# Stepwise mutation of an antibody Fv against a Digenea bromodomain

The starting design was an antibody Fv whose heavy chain (HC) and light chain (LC) sat across loops and helices of a bromodomain-containing protein from Digenea.

Target sequence: MEPVWIQEAKQLAEKIRPILNALRSHILAGPFQKPVTVDEAPDYYDIIVFPIDLSTMWERLKSNYYVTKSLFIADMMRMFHNCRTYNQQDSYLYRSANTLERYFINKMKEADLWP

Starting Fv: VH: EVQLQESGPSLVKPSQTLSLTCSVTGDSITDNMWSWIRKFPGNKLEYMGYIAGDGDTAYHPSLKSRISITRDTSKNQYYLQLNSVTTEDTATYYCARLYGDYWGQGTSVTVSS VL: DIVLTQSPATLSVTPGDSVSLSCRASQSVRKLLHWYQQKSHESPRLLIKYASTLVSGIPSRFSGSGSGTDFTLSINSVETEDFGMYFCQQLKQSISTFGGGTKLEIK

The two are predicted to dock like this:
């Protein structure tokens, strides 16, 4: 018999799975799919202390890490914050983070998971 | 499915304002970003600018003094206004979702006396 | 402004040939580059996103490669429906730019 918190995490996982999949399939999400590599951005990890990406969130979802919706929201919002911290305001990536964040919030509201 | 449809005049006189409408179905213009892109004679494409889901806009630097992109969320439409046109603004004008994952059919606009 | 230079301007081929189209950027755009096809009297269609990712529904004979400043769109065994214009687009800047296009035409 699984602990109650694992059962609750599995139930939450079924609610947030379609949301995470919607983000992963969005055309703007390409740069967020995997951890940033040092080849792509040599100074990234000098600036970004707590990296996160969509593939890591997917693995966390599969491992029942998201025992509350707040943990999922925190990871997703940190991903967008990291992007806006590293990139200049007039860049494609900065603007993509803004658009994806709004998209994410709207998906969460549709699922009755926001705030 | 997402669909975009441009509408507006096919002929505009020099010095006048070009006004186009993009009607969107299958998605809400309060989501994503919504672009205007034009194709000149000779197959040159120019990204003119966008309006984001929250209403924020950005414009090509060469157009920033003459362009305005606006929207009406109740009609699910967004608009292009290009002031003080010249013959060099003759082009096919497209509306597009984001940077071009969905495009309208395009509308041909000629600027001529 | 990031300038994208496509070459050749025109490429004449016979169906069944395999071809490569070049796009060169004036500065690094990393992998932030899309490829479009536009046939006569049609709107552009997105083929390849982020240099190398094939868009769902696009035939597997299309592929993309490159990063930084040099990018290639490849078509393995061109079919008659593939003739038309091909454009690259950079997405490093929030106001993107397009290449001048390559016309793929029947020989």
């Amino acid at each position: 018999m699984e602990p109650v918190w694992i059962q609750e995490a599995k139930q939450l996982a079924e609610k947030i799975r379609p949301i995470l999949n919607a983000l992963r399939s969005h055309i703007l999400a390409g740069p967020f799919q995997k951890p940033v590599t040092v080849d792509e951005a040599p100074d990234y990890y000098d600036i970004i202390v707590f990296p996160i990406d969509l593939s890591t969130m997917w693995e966390r979802l599969k491992s029942n890490y998201y025992v509350t919706k707040s943990l999922f929201i925190a990871d997703m919002m940190r991903m967008f914050h990291n992007c806006r911290t590293y990139n200049q305001q007039d860049s494609y990536l900065y603007r993509s983070a803004n658009t994806l964040e709004r998209y994410f919030i709207n998906k969460m509201k549709e699922a009755d998971l926001w705030p | 499915e997402v669909q975009l449809q441009e509408s507006g005049p096919s002929l505009v006189k020099p010095s006048q304002t070009l006004s186009l409408t993009c009607s969107v179905t299958g998605d809400s213009i309060t989501d994503n970003m919504w672009s205007w892109i034009r194709k000149f004679p000779g197959n040159k494409l120019e990204y003119m600018g966008y309006i984001a889901g929250d209403g924020d806009t950005a414009y090509h630097p060469s157009l920033k003094s003459r362009i305005s992109i606006t929207r009406d969320t109740s009609k699910n439409q967004y608009y292009l206004q290009l002031n003080s046109v010249t013959t060099e603004d003759t082009a096919t004008y497209y509306c597009a979702r984001l940077y071009g994952d969905y495009w309208g059919q395009g509308t041909s606009v000629t600027v001529s006396s | 402004d990031i300038v994208l230079t496509q070459s050749p301007a025109t490429l004449s081929v016979t169906p069944g040939d395999s071809v490569s189209l070049s796009c060169r950027a004036s500065q690094s755009v990393r992998k932030l580059l899309h490829w479009y096809q536009q046939k006569s009297h049609e709107s552009p269609r997105l083929l390849i996103k982020y240099a190398s990712t094939l868009v769902s529904g696009i035939p597997s004979r299309f592929s993309g490669s490159g990063s930084g400043t040099d990018f290639t769109l490849s078509i393995n065994s061109v079919e008659t429906e593939d003739f038309g214009m091909y454009f690259c687009q950079q997405l490093k800047q929030s106001i993107s730019t397009f290449g001048g296009g390559t016309k793929l035409e029947i020989k």

All structures and binding effects were computed, not measured, with a model's score judging each interface. Numbering is sequential along each chain and follows no antibody scheme.

HC CDR1 and CDR2 touched target H26, R95, T99, R102 and N106, while HC CDR3 lay against target H26, I27, L28 and Y92. The LC gathered around target Y92 and also reached target I27, G30, P31, D90 and L93. Each step mutated the incumbent, the best design so far, and was compared with it.

## 1. HC D101W and LC L32F

HC D101W with LC L32F was far inferior by the score. HC D101 had rested against target I27, and LC L32 against target Y92 and L93. The mutant could not be placed reliably, so its contacts were unknown. The larger rings may have crowded the interface, but neither was tested alone.

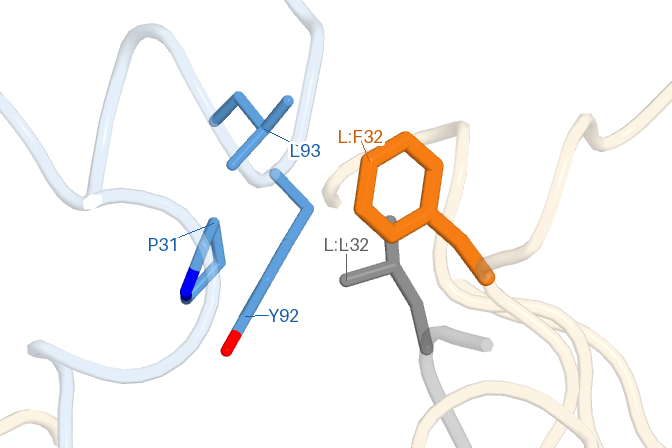
LC L32F is shown with the old side chain in gray, the new one in orange, and target P31, Y92 and L93 in blue. Here and below, any dashes link polar atoms that lie close in one sampled model; the discussion ignores those that don't recur across predictions.

## 2. HC Y99W and LC L91K/K92R

Predicted binding was greatly reduced by HC Y99W with LC L91K/K92R. All three original residues had engaged target Y92: HC Y99 and LC L91 by packing, and LC K92 by a backbone hydrogen bond. Again, no dependable structure emerged. Burying a lysine's charge where leucine had packed was one plausible cost.

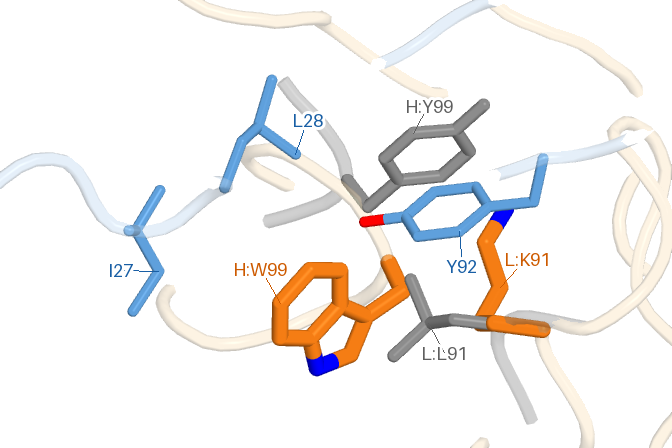
HC Y99W and LC L91K appear with target I27, L28 and Y92.

## 3. HC Y99D and LC Y50W/S94G

HC Y99D with LC Y50W/S94G left predicted binding essentially unchanged, and the starting design remained the incumbent. LC W50 still covered target G30 and P31 but lacked the tyrosine's hydrogen bonds to target Y92 and the I27 backbone. LC G94 lost the serine's bonds to target D90. HC D99, however, traded packing on target Y92 for a hydrogen bond to it and touched target I27, perhaps offsetting those losses.

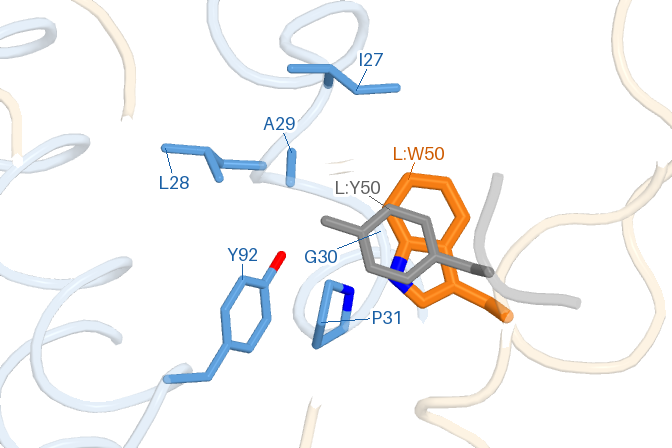
LC Y50W is shown beside target I27 through P31 and Y92.

## 4. HC T30N/M33Q

HC T30N/M33Q was predicted to stabilize the complex and became the incumbent. In CDR1, HC M33 had only packed against target T99, whereas glutamine both packed and hydrogen-bonded there. Glutamine has roughly methionine's reach, with an amide tip that suits a threonine hydroxyl. HC N30 made a backbone hydrogen bond to target R102, which HC T30 had only grazed. Either mutation, or both, could have supplied the gain.

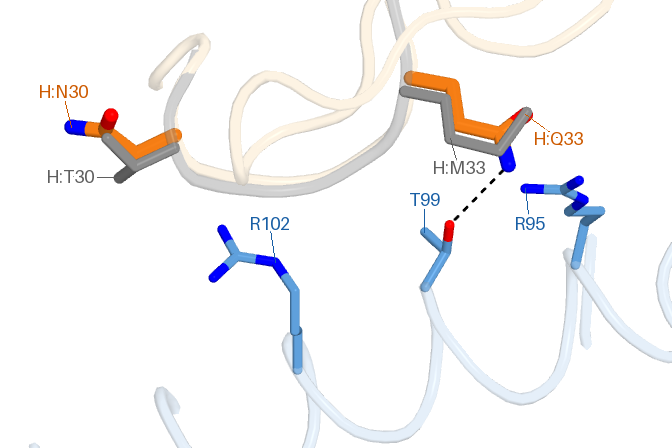
HC T30N/M33Q appears with target R95, T99 and R102.

## 5. LC S94A

Predicted binding improved with LC S94A, which was carried forward. In the incumbent, this CDR3 serine had hydrogen-bonded to the backbone of target D90. Alanine instead made a bond between the two backbones, as had also been seen in the starting design. The hydroxyl therefore seemed dispensable, and a small methyl group may have let the two loops pair more comfortably.

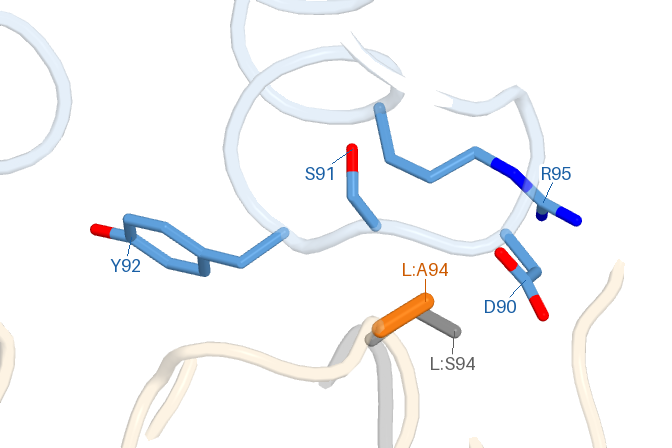
LC S94A is shown with target D90, S91, Y92 and R95.

## 6. HC G53Q and LC Y50N

HC G53Q with LC Y50N was predicted to destabilize the complex severely. HC Q53 gained packing and a hydrogen bond with target R102, which glycine had hardly reached. LC N50, though, kept only target P31, losing the tyrosine's contacts with target I27, G30 and Y92. The Fv shifted, and HC CDR1 lost hydrogen bonds to target H26, T99 and N106. A new salt bridge from LC R30 to target E40 apparently did not compensate.

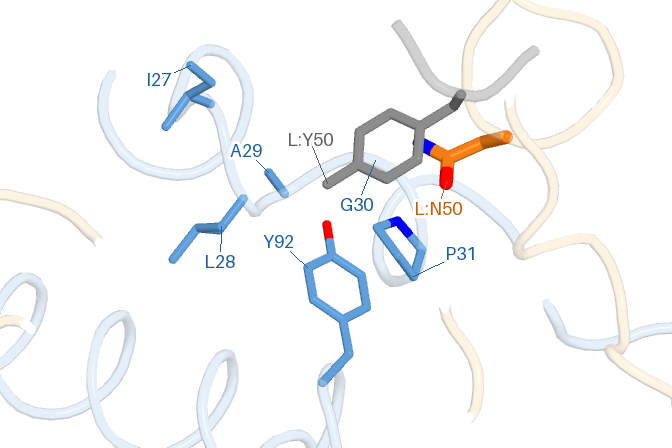
LC Y50N appears beside target I27 through P31 and Y92.

## 7. LC Y50D

By the score, LC Y50D alone was far inferior. The CDR2 tyrosine had lain across target I27, G30 and P31 and hydrogen-bonded to target Y92 and the I27 backbone. Aspartate scarcely reached this patch. A short, charged side chain was probably a poor substitute for a ring on such a nonpolar surface, at least in this incumbent.

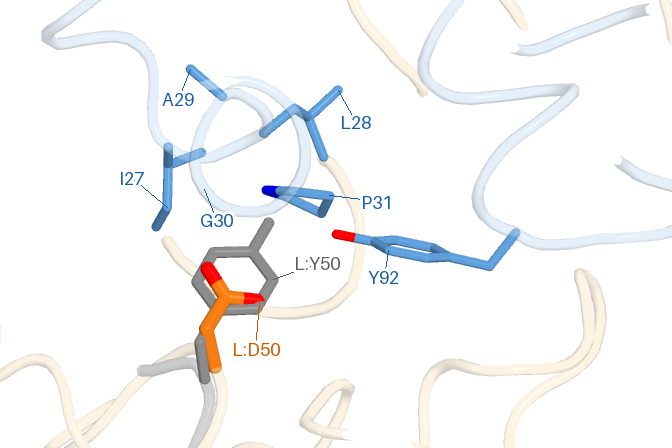
LC Y50D is shown with target I27 through P31 and Y92.

## 8. HC L98N/Y99P and LC K92L

The combination of HC L98N/Y99P and LC K92L was superior by the score and became the incumbent. HC N98 gave up leucine's packing against target H26 and L28, and HC P99 kept target Y92 but released target L28. LC L92 preserved the backbone bond to target Y92.

The new contacts arose elsewhere. HC Q33 reached target L28 and bonded to the target R95 backbone, while HC D31 exchanged its bond to target N106 for a backbone bond to target H26. A less bulky HC CDR3 may have let CDR1 settle in, although no mutation could be credited individually.

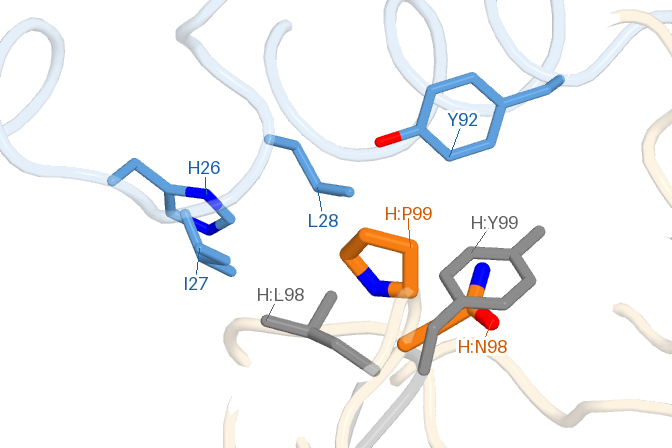
HC L98N/Y99P appears with target H26, I27, L28 and Y92.

## 9. HC T57Y and LC Y50D/L92I

With HC T57Y and LC Y50D/L92I, predicted binding was about the same, so the incumbent stayed. LC D50 touched only target G30, losing target P31 and Y92. LC I92 kept the backbone bond to target Y92, and HC Y57 added a backbone bond to target R95.

LC Y50D had been very costly in step 7. Its companions may have compensated here, or this incumbent may have depended less on the tyrosine, which no longer contacted target I27. The contacts did not settle the question.

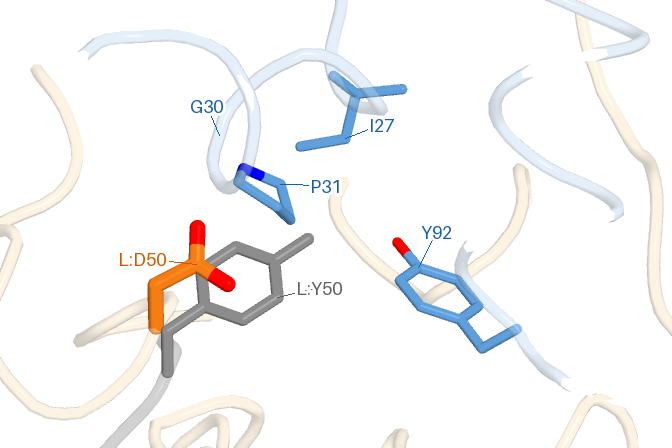
LC Y50D is shown beside target I27, G30, P31 and Y92.

## 10. HC R97Y and LC Y50L/A94N

HC R97Y with LC Y50L/A94N reduced predicted binding. HC Y97 leaned on target I27 as arginine had, and LC N94 kept its backbone bond while adding packing against target D90, S91 and R95. LC L50, lacking both ring and hydroxyl, retained only target P31. That loss, together with a broken bond between HC N32 and target H26, may have outweighed the added packing.

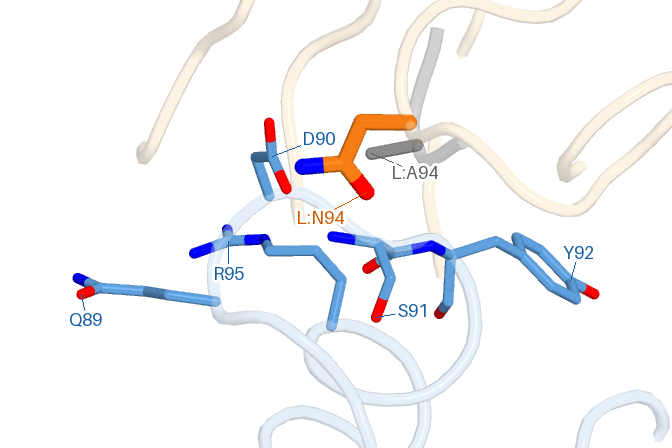
LC A94N appears with target Q89 through Y92 and R95.

## 11. HC G53Q and LC L32F

The pairing of HC G53Q and LC L32F was inferior by the score. HC Q53 hydrogen-bonded to target T99 and the target N98 backbone, and LC F32 added target P31 to leucine's contact with target L93. Meanwhile, HC N30 and D54 lost contacts with target R102, and HC Y50 stopped packing against target R95. The larger side chains seemed to gain contacts at other residues' expense.

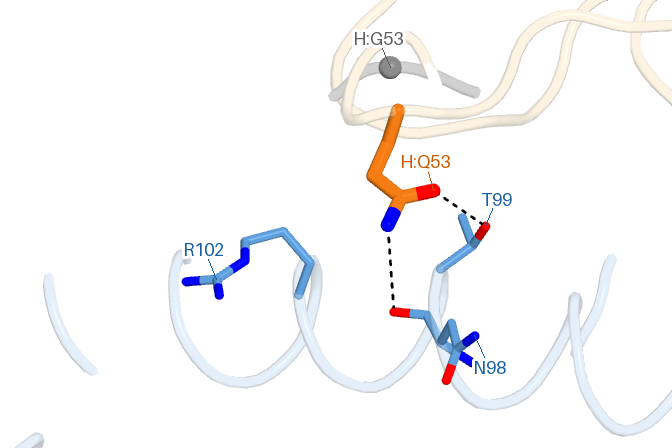
HC G53Q is shown with target N98, T99 and R102.

## 12. HC D31L and LC A94Y

Predicted binding was sharply reduced by HC D31L with LC A94Y. HC L31 packed against target Y103 and N106 but lost the backbone bond to target H26. LC Y94 likewise replaced its backbone bond to target D90 with packing. Side chains can influence where the main chain sits, so both mutations may have pulled their loops out of bonding position.

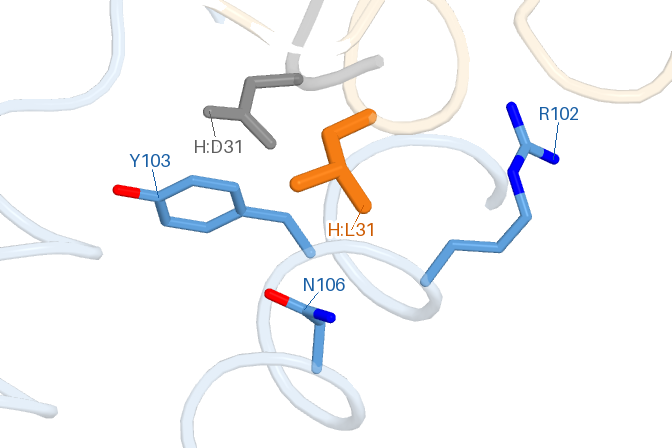
HC D31L appears beside target R102, Y103 and N106.

## 13. HC G53W

On its own, HC G53W was predicted to destabilize the complex strongly. Where glycine had only brushed target R102, tryptophan packed against target T99 and R102 and hydrogen-bonded to target N98 and R102. HC D54 lost its packing on target R102, which hardly explained so large a drop. This CDR2 position may have needed glycine's small size or backbone freedom, consistent with both steps containing HC G53Q.

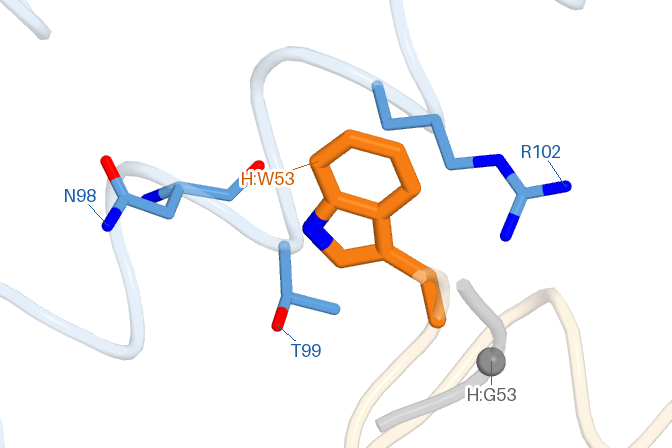
HC G53W is shown with target N98, T99 and R102.

## 14. HC N98Y

HC N98Y was inferior to the incumbent by the score. Asparagine had made little contact, whereas tyrosine packed against target L28 and Y92. However, HC Q33 lost its bond to the target R95 backbone. The ring may have intruded on the glutamine, which also used target L28, fitting the idea from step 8 that less bulk here left room for CDR1.

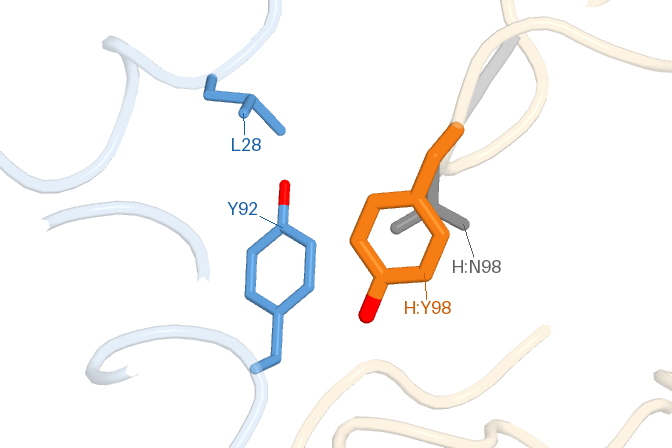
HC N98Y appears with target L28 and Y92.

## 15. HC Q33L and LC L91A

A less stable complex was predicted for HC Q33L with LC L91A. HC L33 packed against target L28 and R95 but had no amide to reproduce the hydrogen bonds to target T99 and R95. LC A91 still touched target Y92, yet HC P99 and LC Y50 no longer packed against that residue. Either the missing bonds or the looser enclosure could have accounted for the result.

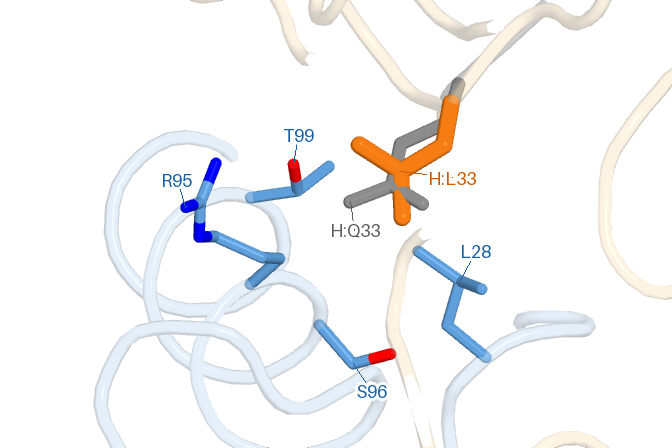
HC Q33L is shown with target L28, R95, S96 and T99.

## 16. HC Y50L and LC L91M

Predicted binding was reduced with HC Y50L and LC L91M. HC Y50 had both packed against and hydrogen-bonded to target R95, which leucine hardly reached. LC M91 maintained the contact with target Y92. The loss at the arginine was thus the likelier cause, though the mutations were not separated.

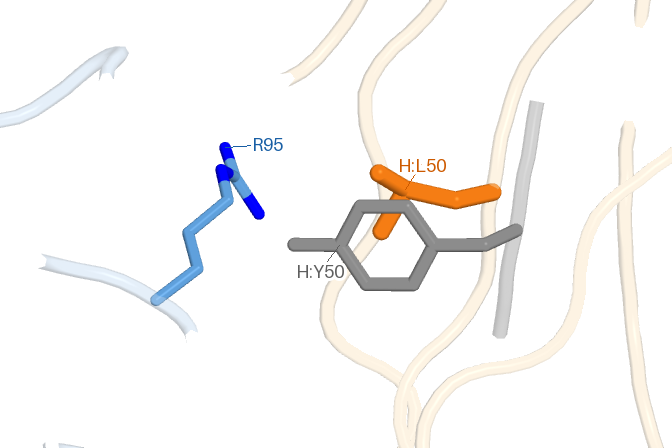
HC Y50L appears beside target R95.

## The final design

The incumbent from step 8 was the best overall and far superior to the start by the score, with a confidently modelled interface. It carried HC T30N/M33Q/L98N/Y99P and LC K92L/S94A.

Final Fv: VH: EVQLQESGPSLVKPSQTLSLTCSVTGDSINDNQWSWIRKFPGNKLEYMGYIAGDGDTAYHPSLKSRISITRDTSKNQYYLQLNSVTTEDTATYYCARNPGDYWGQGTSVTVSS VL: DIVLTQSPATLSVTPGDSVSLSCRASQSVRKLLHWYQQKSHESPRLLIKYASTLVSGIPSRFSGSGSGTDFTLSINSVETEDFGMYFCQQLLQAISTFGGGTKLEIK

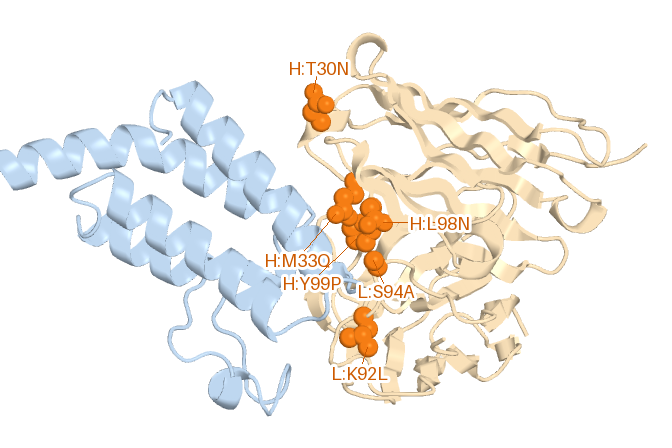
The whole final complex shows the target in pale blue, the Fv in pale orange, and side chains that differ from the start as orange spheres.

## What this target wants from a binder

The predictions favored enclosing target Y92 with nonpolar and aromatic side chains: HC P99, LC L91 and LC Y50. The last also covered target G30 and P31, and no design that replaced it was superior, although two broke even. LC L92 and A94 held target Y92 and D90 through backbone bonds, with alanine preferred over serine at LC 94.

Along the target helix bearing R95, T99 and R102, the predictions favored polar partners. HC Q33 supplied an amide for target T99 and the R95 backbone, HC Y50 and D56 gave target R95 a tyrosine and a negative charge, and HC N30 and D54 met target R102. Nearby, HC D31 and N32 hydrogen-bonded to target H26, while HC R97 and D101 packed against target I27.

The clearest things to avoid, by these predictions, were bulky side chains at HC 53 and HC 98 and an uncompensated loss of the LC Y50 ring. Larger residues at LC 32 and LC 94 were also suspect, though they were tested only in combinations. Added contacts often failed to improve predicted binding when existing ones were lost with them.